Engineer: What surface does this 69-residue minibinder cover on 6-carboxy-5,6,7,8-tetrahydropterin synthase from Limihaloglobus sulfuriphilus?

The target is: MYEVLIEYVFQASHAVCMPAGGLMEDMHSHEWRLKAAFGADKLDENGFAIEFSQAQSLIRDTLSPLEGKVLNNIPVFEGEIPTTEILSRYIYRNLKKRLQSDLKINYIELTEAPGCTVIYKE

The starting binder is: FSFDRDFFLRLARATGFNPRIYSAAQYAVNNGMTKEQTEARVLSFLERKLPDDPNYDRYRAGIREVFAQ

Computed backbone of the complex, before any changes:
Amino acid sequence: MYEVLIEYVFQASHAVCMPAGGLMEDMHSHEWRLKAAFGADKLDENGFAIEFSQAQSLIRDTLSPLEGKVLNNIPVFEGEIPTTEILSRYIYRNLKKRLQSDLKINYIELTEAPGCTVIYKE
Amino acid sequence: FSFDRDFFLRLARATGFNPRIYSAAQYAVNNGMTKEQTEARVLSFLERKLPDDPNYDRYRAGIREVFAQ
């Protein structure tokens, strides 16, 4: 059993305040840090569980709709509050959809700011 | 008609401070929808995503009332 950890950084803004008094408050921009844990039981014929460049490309493609966006204003978050928790679930599930059947995502870590991390796994 | 603080307060009160309805309205407004487009979008969201909510009829009536003001 192998676990490959890939870190990736992206920029996005969100507002997550509940409507205390009926308004969402300030929009916050963050440098989000993603750590994705890919799992493999076997190596390929070249000795890789997953090539690092392949894993990085998969993550980049998954995050491209989010990069540089105000998350509240994109369609996937219509009627959602894009908290770190909801964002982490979205990223996990979209990574999972893009994976080959012989690979898996064990978990992701999504860091909103230093010391503020959500771990999502299913 | 104005998508100001008073509008969002009235909408929140009329819909029980449901965060998903608030989010749907904010999405429509932030994407530049008109009054009529925003009302239609929020009502469509309610029907598509909260059709079985025990407060469905209350929310629908409240949304329409807020947009009528």

Analyst: It covers two mostly loop stretches of the target, Met18 to Met24 and Asn73 to Ile81. Binder helix 2 spans both, with helix 1 touching the first and helix 3 the second. Every structure here, and every gain, loss or tie, is computed rather than measured.

Engineer: Each mutant starts from the parent, the best binder so far. What do Y27I and R41T do together?

Analyst: Computed binding goes down sharply. In the parent, binder Tyr27 on helix 2 lies against target Asn73, Ile74, Pro75 and Glu78, while binder Arg41 on helix 3 pairs with that glutamate. The mutant has no reliable placement, and losing either the ring or the charge could be responsible.

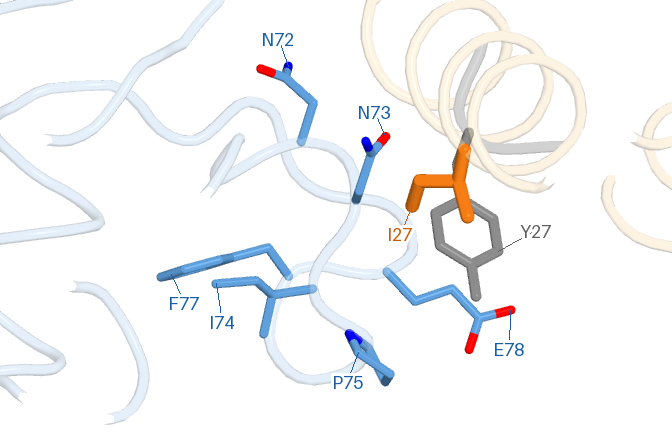
Y27I near target Asn73, Pro75 and Glu78, with the old side chain gray, the new orange and target residues blue. Here and below, any dashes link polar atoms that lie close in one sampled model; the text follows the consensus of the predictions, so the two can differ.

Engineer: And Y22Q with S23H, on helix 2?

Analyst: Computed binding holds about level, so the parent stays. Binder Gln22 keeps the tyrosine's hydrogen bonds to the backbone of target Gly22 and Met24, with less packing. Binder His23 trades serine's bonds to the target backbone at Gly79 and Glu80 for ones at Phe77 and Glu78.

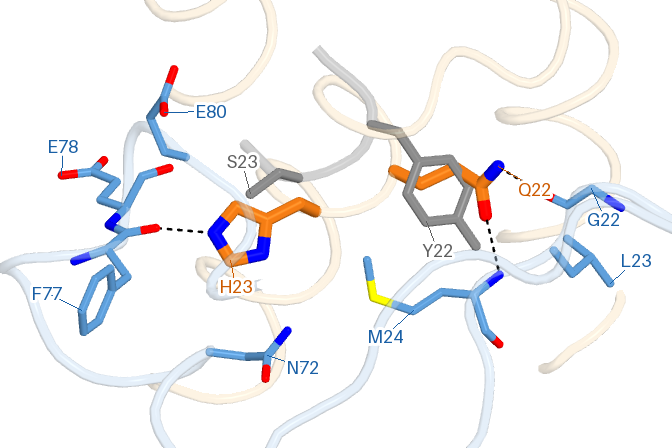
Y22Q and S23H near target Gly22, Met24, Phe77 and Glu78.

Engineer: What about S23H alone?

Analyst: Computed binding goes down, and the binder's position becomes uncertain. Histidine may be too bulky for serine's spot against the target loop unless binder Tyr22 also shrinks.

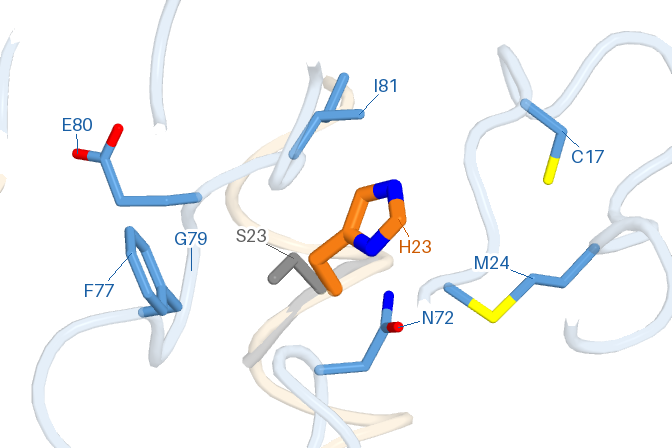
S23H near target Gly79, Glu80 and Ile81.

Engineer: Next door, A24V?

Analyst: There is little change in computed binding, and the swap is not kept. Binder Ala24 grazes target Glu78 and Gly79. Valine rests against Glu78, but binder Arg48 loses its salt bridge there, perhaps cancelling the benefit.

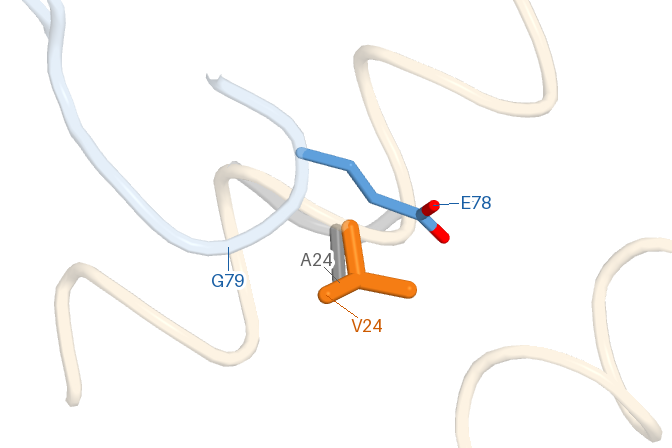
A24V beside target Glu78 and Gly79.

Engineer: How about A24L plus L9M, on helix 1?

Analyst: That pair sends computed binding far down. Binder Leu9 touches target Gly21 in the parent, but the mutant yields no trustworthy complex. Leucine might crowd the target loop where valine fits, though the two swaps cannot be separated.

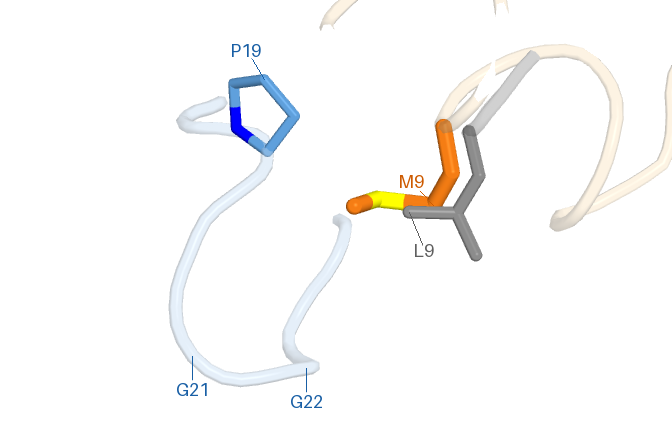
L9M near target Pro19, Gly21 and Gly22.

Engineer: On helix 3, F45I?

Analyst: Computed binding drops. Binder Phe45 lies on target Gly79, and glycine leaves its backbone open to a flat ring. Branched isoleucine probably covers it poorly, although its placement is unresolved.

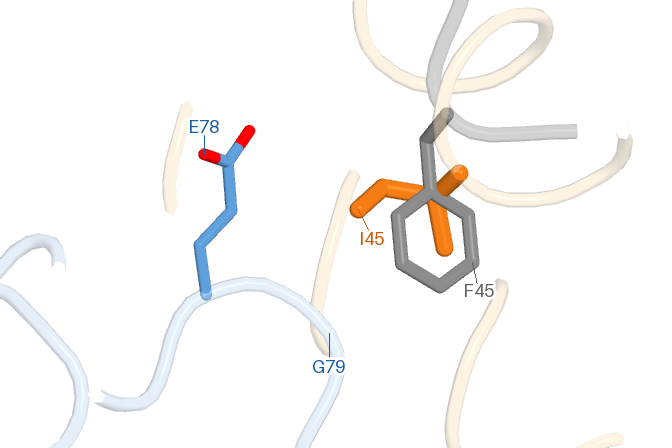
F45I beside target Glu78 and Gly79.

Engineer: What does S23N do?

Analyst: It takes computed binding down, leaving no dependable arrangement to inspect. Asparagine can form hydrogen bonds too, but may be too long for the place binder Ser23 occupies against target Gly79 and Glu80.

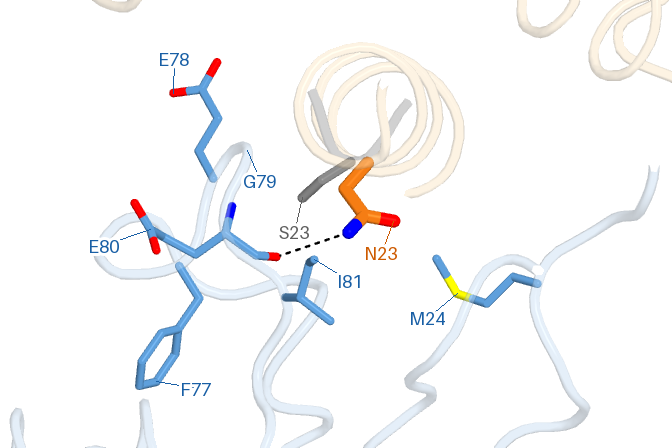
S23N near target Gly79 and Glu80.

Engineer: And Y22S with Q26A, both on helix 2?

Analyst: Computed binding goes up, making this the parent. Binder Ser22 keeps a hydrogen bond to the backbone of target Gly22 and gives up the tyrosine's other contacts. Binder Ala26 brushes target Met24, whereas glutamine has no steady partner. Smaller side chains may let the helix settle more easily, but the contacts don't explain the gain, and neither swap can take sole credit.

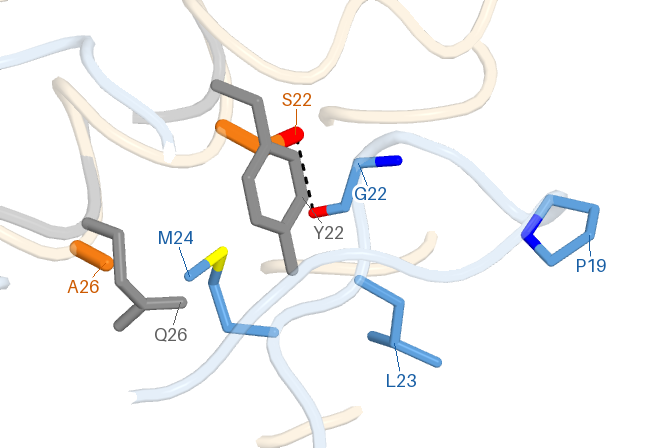
Y22S and Q26A near target Gly22, Leu23 and Met24.

Engineer: From that parent, F45L?

Analyst: Computed binding falls steeply, and the binder cannot be placed with confidence. Leucine remains hydrophobic, so the contact with target Gly79 seems to depend on phenylalanine's shape.

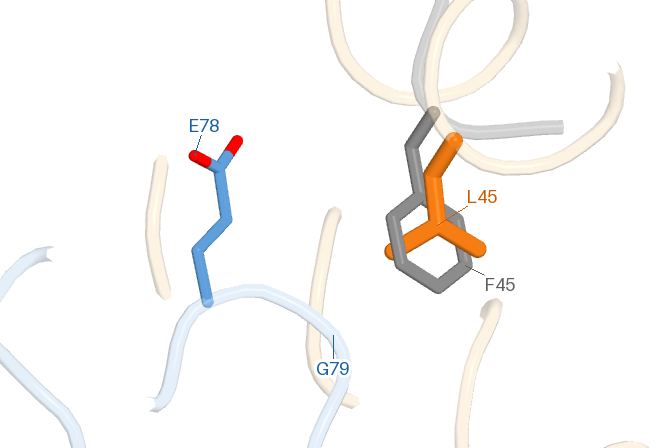
F45L beside target Glu78 and Gly79.

Engineer: What about F45Y?

Analyst: Computed binding goes down here too, without a reliable structure. Tyrosine retains the ring that covers target Gly79, so its added hydroxyl may be too large or polar for the site.

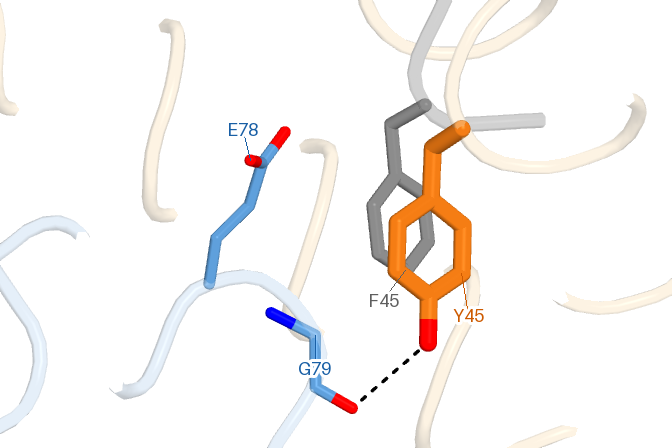
F45Y beside target Glu78 and Gly79.

Engineer: One turn away, R41H?

Analyst: Down goes computed binding. Histidine is shorter than binder Arg41 and mostly uncharged, so it probably cannot sustain the salt bridge to target Glu78. Its own contacts are uncertain.

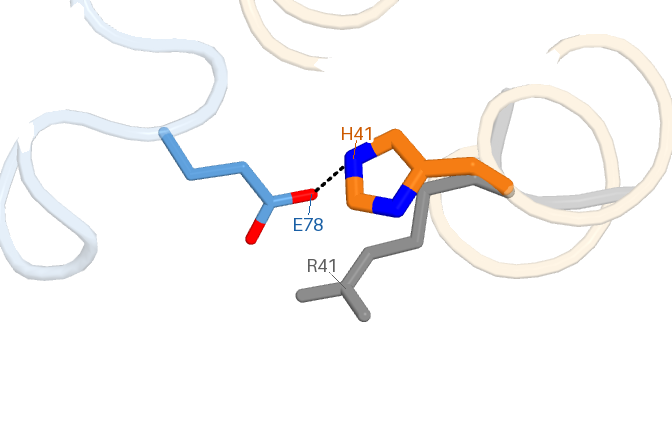
R41H beside target Glu78.

Engineer: How do A26I and R48H fare together?

Analyst: They lower computed binding. Binder Ile26 presses on target Met24, which alanine only skims, but binder His48 on helix 3 loses arginine's salt bridge to target Glu78. The lost charge is a plausible cause, though the added bulk could also matter.

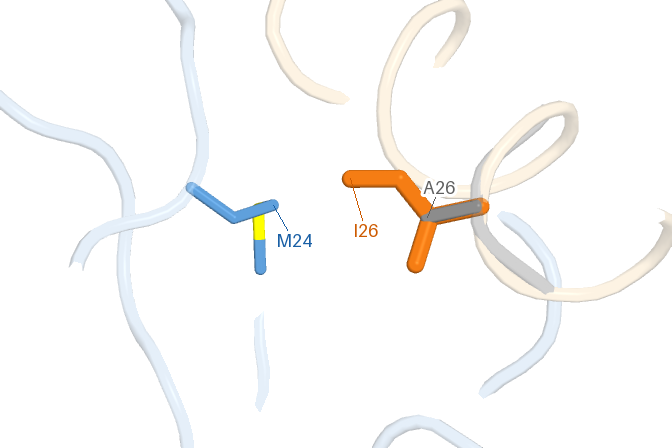
A26I beside target Met24.

Engineer: Back on helix 2, N30L?

Analyst: Computed binding rises, and this mutant becomes the parent. Binder Asn30 contacts only target Asn73. Leucine holds that residue through packing and a backbone hydrogen bond, and also reaches target Leu23, Met27, Val70 and Asn72. The binder shifts, bringing its Arg5 against target Gly22 and Glu25, while its Arg20 loses a salt bridge to target Glu80 and its Ser22 loses the bond to target Gly22. Burying a largely hydrophobic patch likely outweighs those losses.

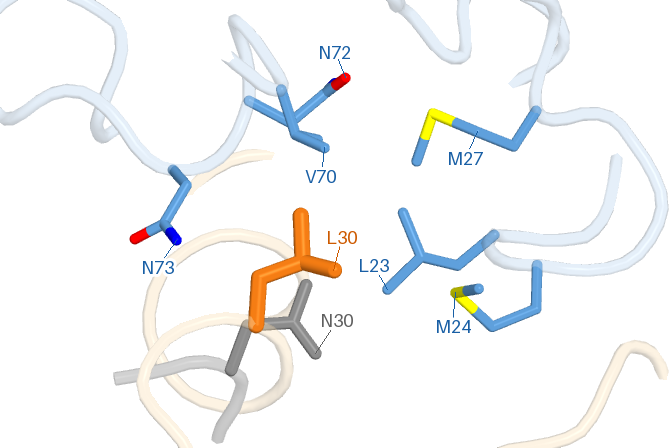
N30L among target Leu23, Met27, Val70, Asn72 and Asn73.

Engineer: What happens with S23A?

Analyst: Computed binding goes up, and the swap is kept. In the parent, binder Ser23 bonds to the backbone of target Phe77, Gly79 and Glu80. Alanine forgoes those bonds and nestles against target Gly79, Glu80 and Ile81. A buried hydroxyl must shed water, and serine's bonds may not repay that cost.

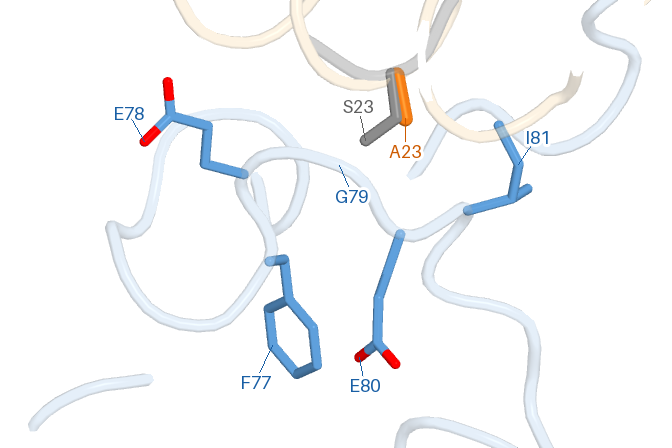
S23A near target Gly79, Glu80 and Ile81.

Engineer: With that alanine in place, what about L30N?

Analyst: Computed binding goes a long way down. Binder Asn30 bonds to target Asn73 and touches target Met24, but leucine's packing against target Leu23, Met27 and Asn72 disappears. Binder Arg5 also lets go of target Gly22 and Glu25, suggesting that the leucine helps position helix 1.

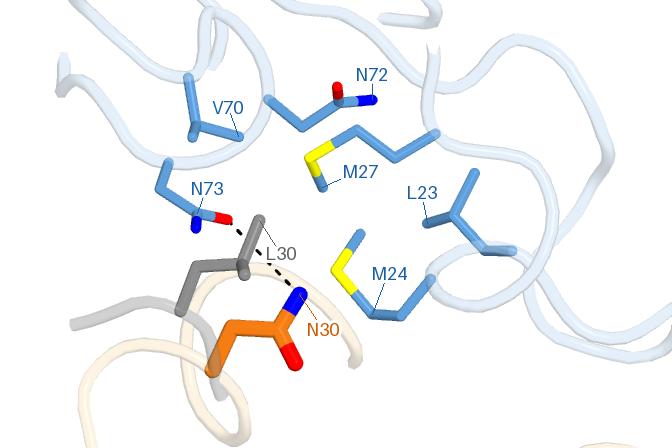
L30N near target Leu23, Met24, Met27 and Asn73.

Engineer: And its neighbour, N31Q?

Analyst: This raises computed binding and gives a new parent. Binder Asn31 bonds only to the backbone of target Asn73. Glutamine keeps that link and adds hydrogen bonding to the same residue, including its side chain, perhaps thanks to the longer reach.

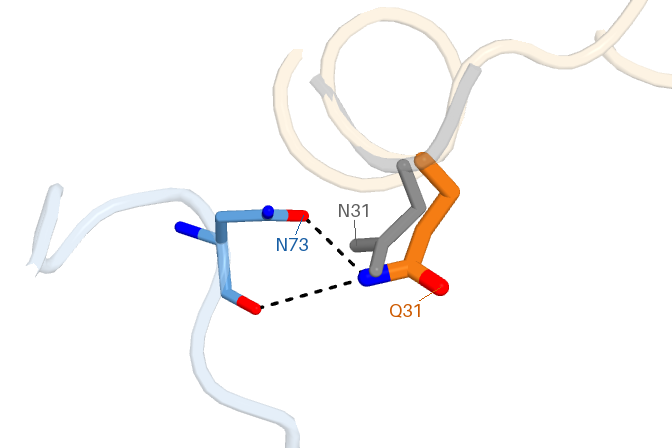
N31Q beside target Asn73.

Engineer: Early in helix 2, P19G?

Analyst: Computed binding goes down. Binder Pro19 sits against the target's own Pro19, whereas glycine only skims that residue and target Ile81. Lost packing and a floppier helix could both contribute.

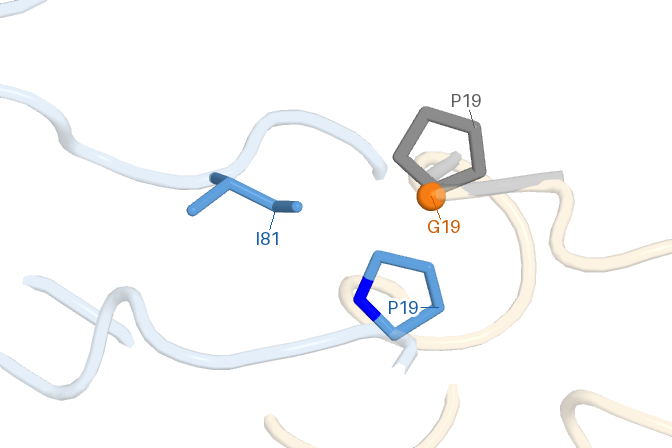
P19G near target Pro19 and Ile81.

Engineer: On helix 1, R5H?

Analyst: The drop in computed binding is large. Binder Arg5 lies along target Gly22 and Glu25 and forms a salt bridge with target Asp26, while histidine merely grazes target Gly21. Binder Phe8 also loses target Met18, and binder Phe17 and Ser22 lose target Pro19, so the long, charged side chain appears to anchor this edge.

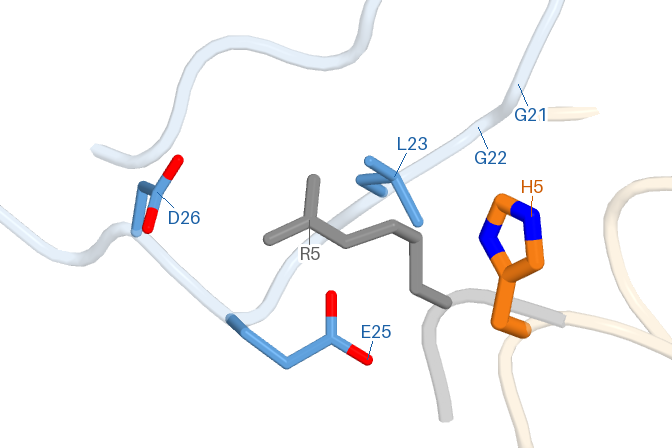
R5H near target Gly21, Gly22, Glu25 and Asp26.

Engineer: Which design comes out best overall?

Analyst: It carries Y22S, S23A, Q26A, N30L and N31Q, with computed binding far above the start.

Its sequence is: FSFDRDFFLRLARATGFNPRISAAAAYAVLQGMTKEQTEARVLSFLERKLPDDPNYDRYRAGIREVFAQ

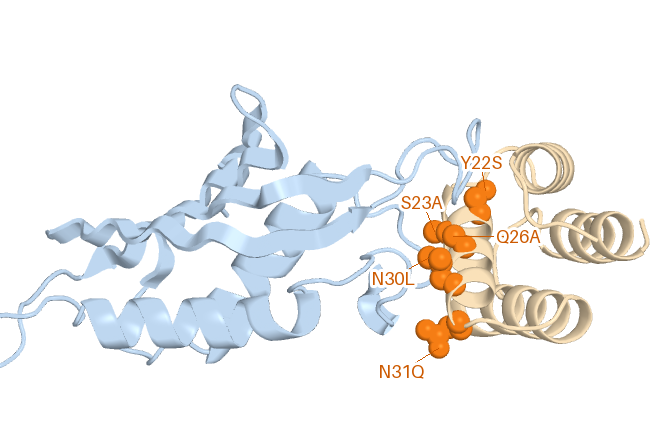
The final complex, with the target pale blue, the binder pale orange and side chains changed from the start as orange spheres.

Engineer: So what does this target want from a binder?

Analyst: On binder helix 2, the predictions favor hydrophobic Leu30 against target Leu23, Gln31 bonding to target Asn73, and little Ala23 against target Gly79 to Ile81. They also favor small residues at binder positions 22 and 26, though only as a pair. Binder Pro19 supplies packing, as does Tyr27, whose individual worth is untested.

On the flanking helices, they favor arginines facing acids: binder Arg5 at target Asp26, and binder Arg41 and probably Arg48 at target Glu78. Target Gly79 prefers the plain ring of binder Phe45.

In the binder, they argue against histidine for those arginines, glycine at 19, asparagine at 30, and isoleucine, leucine or tyrosine at 45. Extra bulk at 23 is also best avoided, since it is tolerated only when histidine accompanies Y22Q.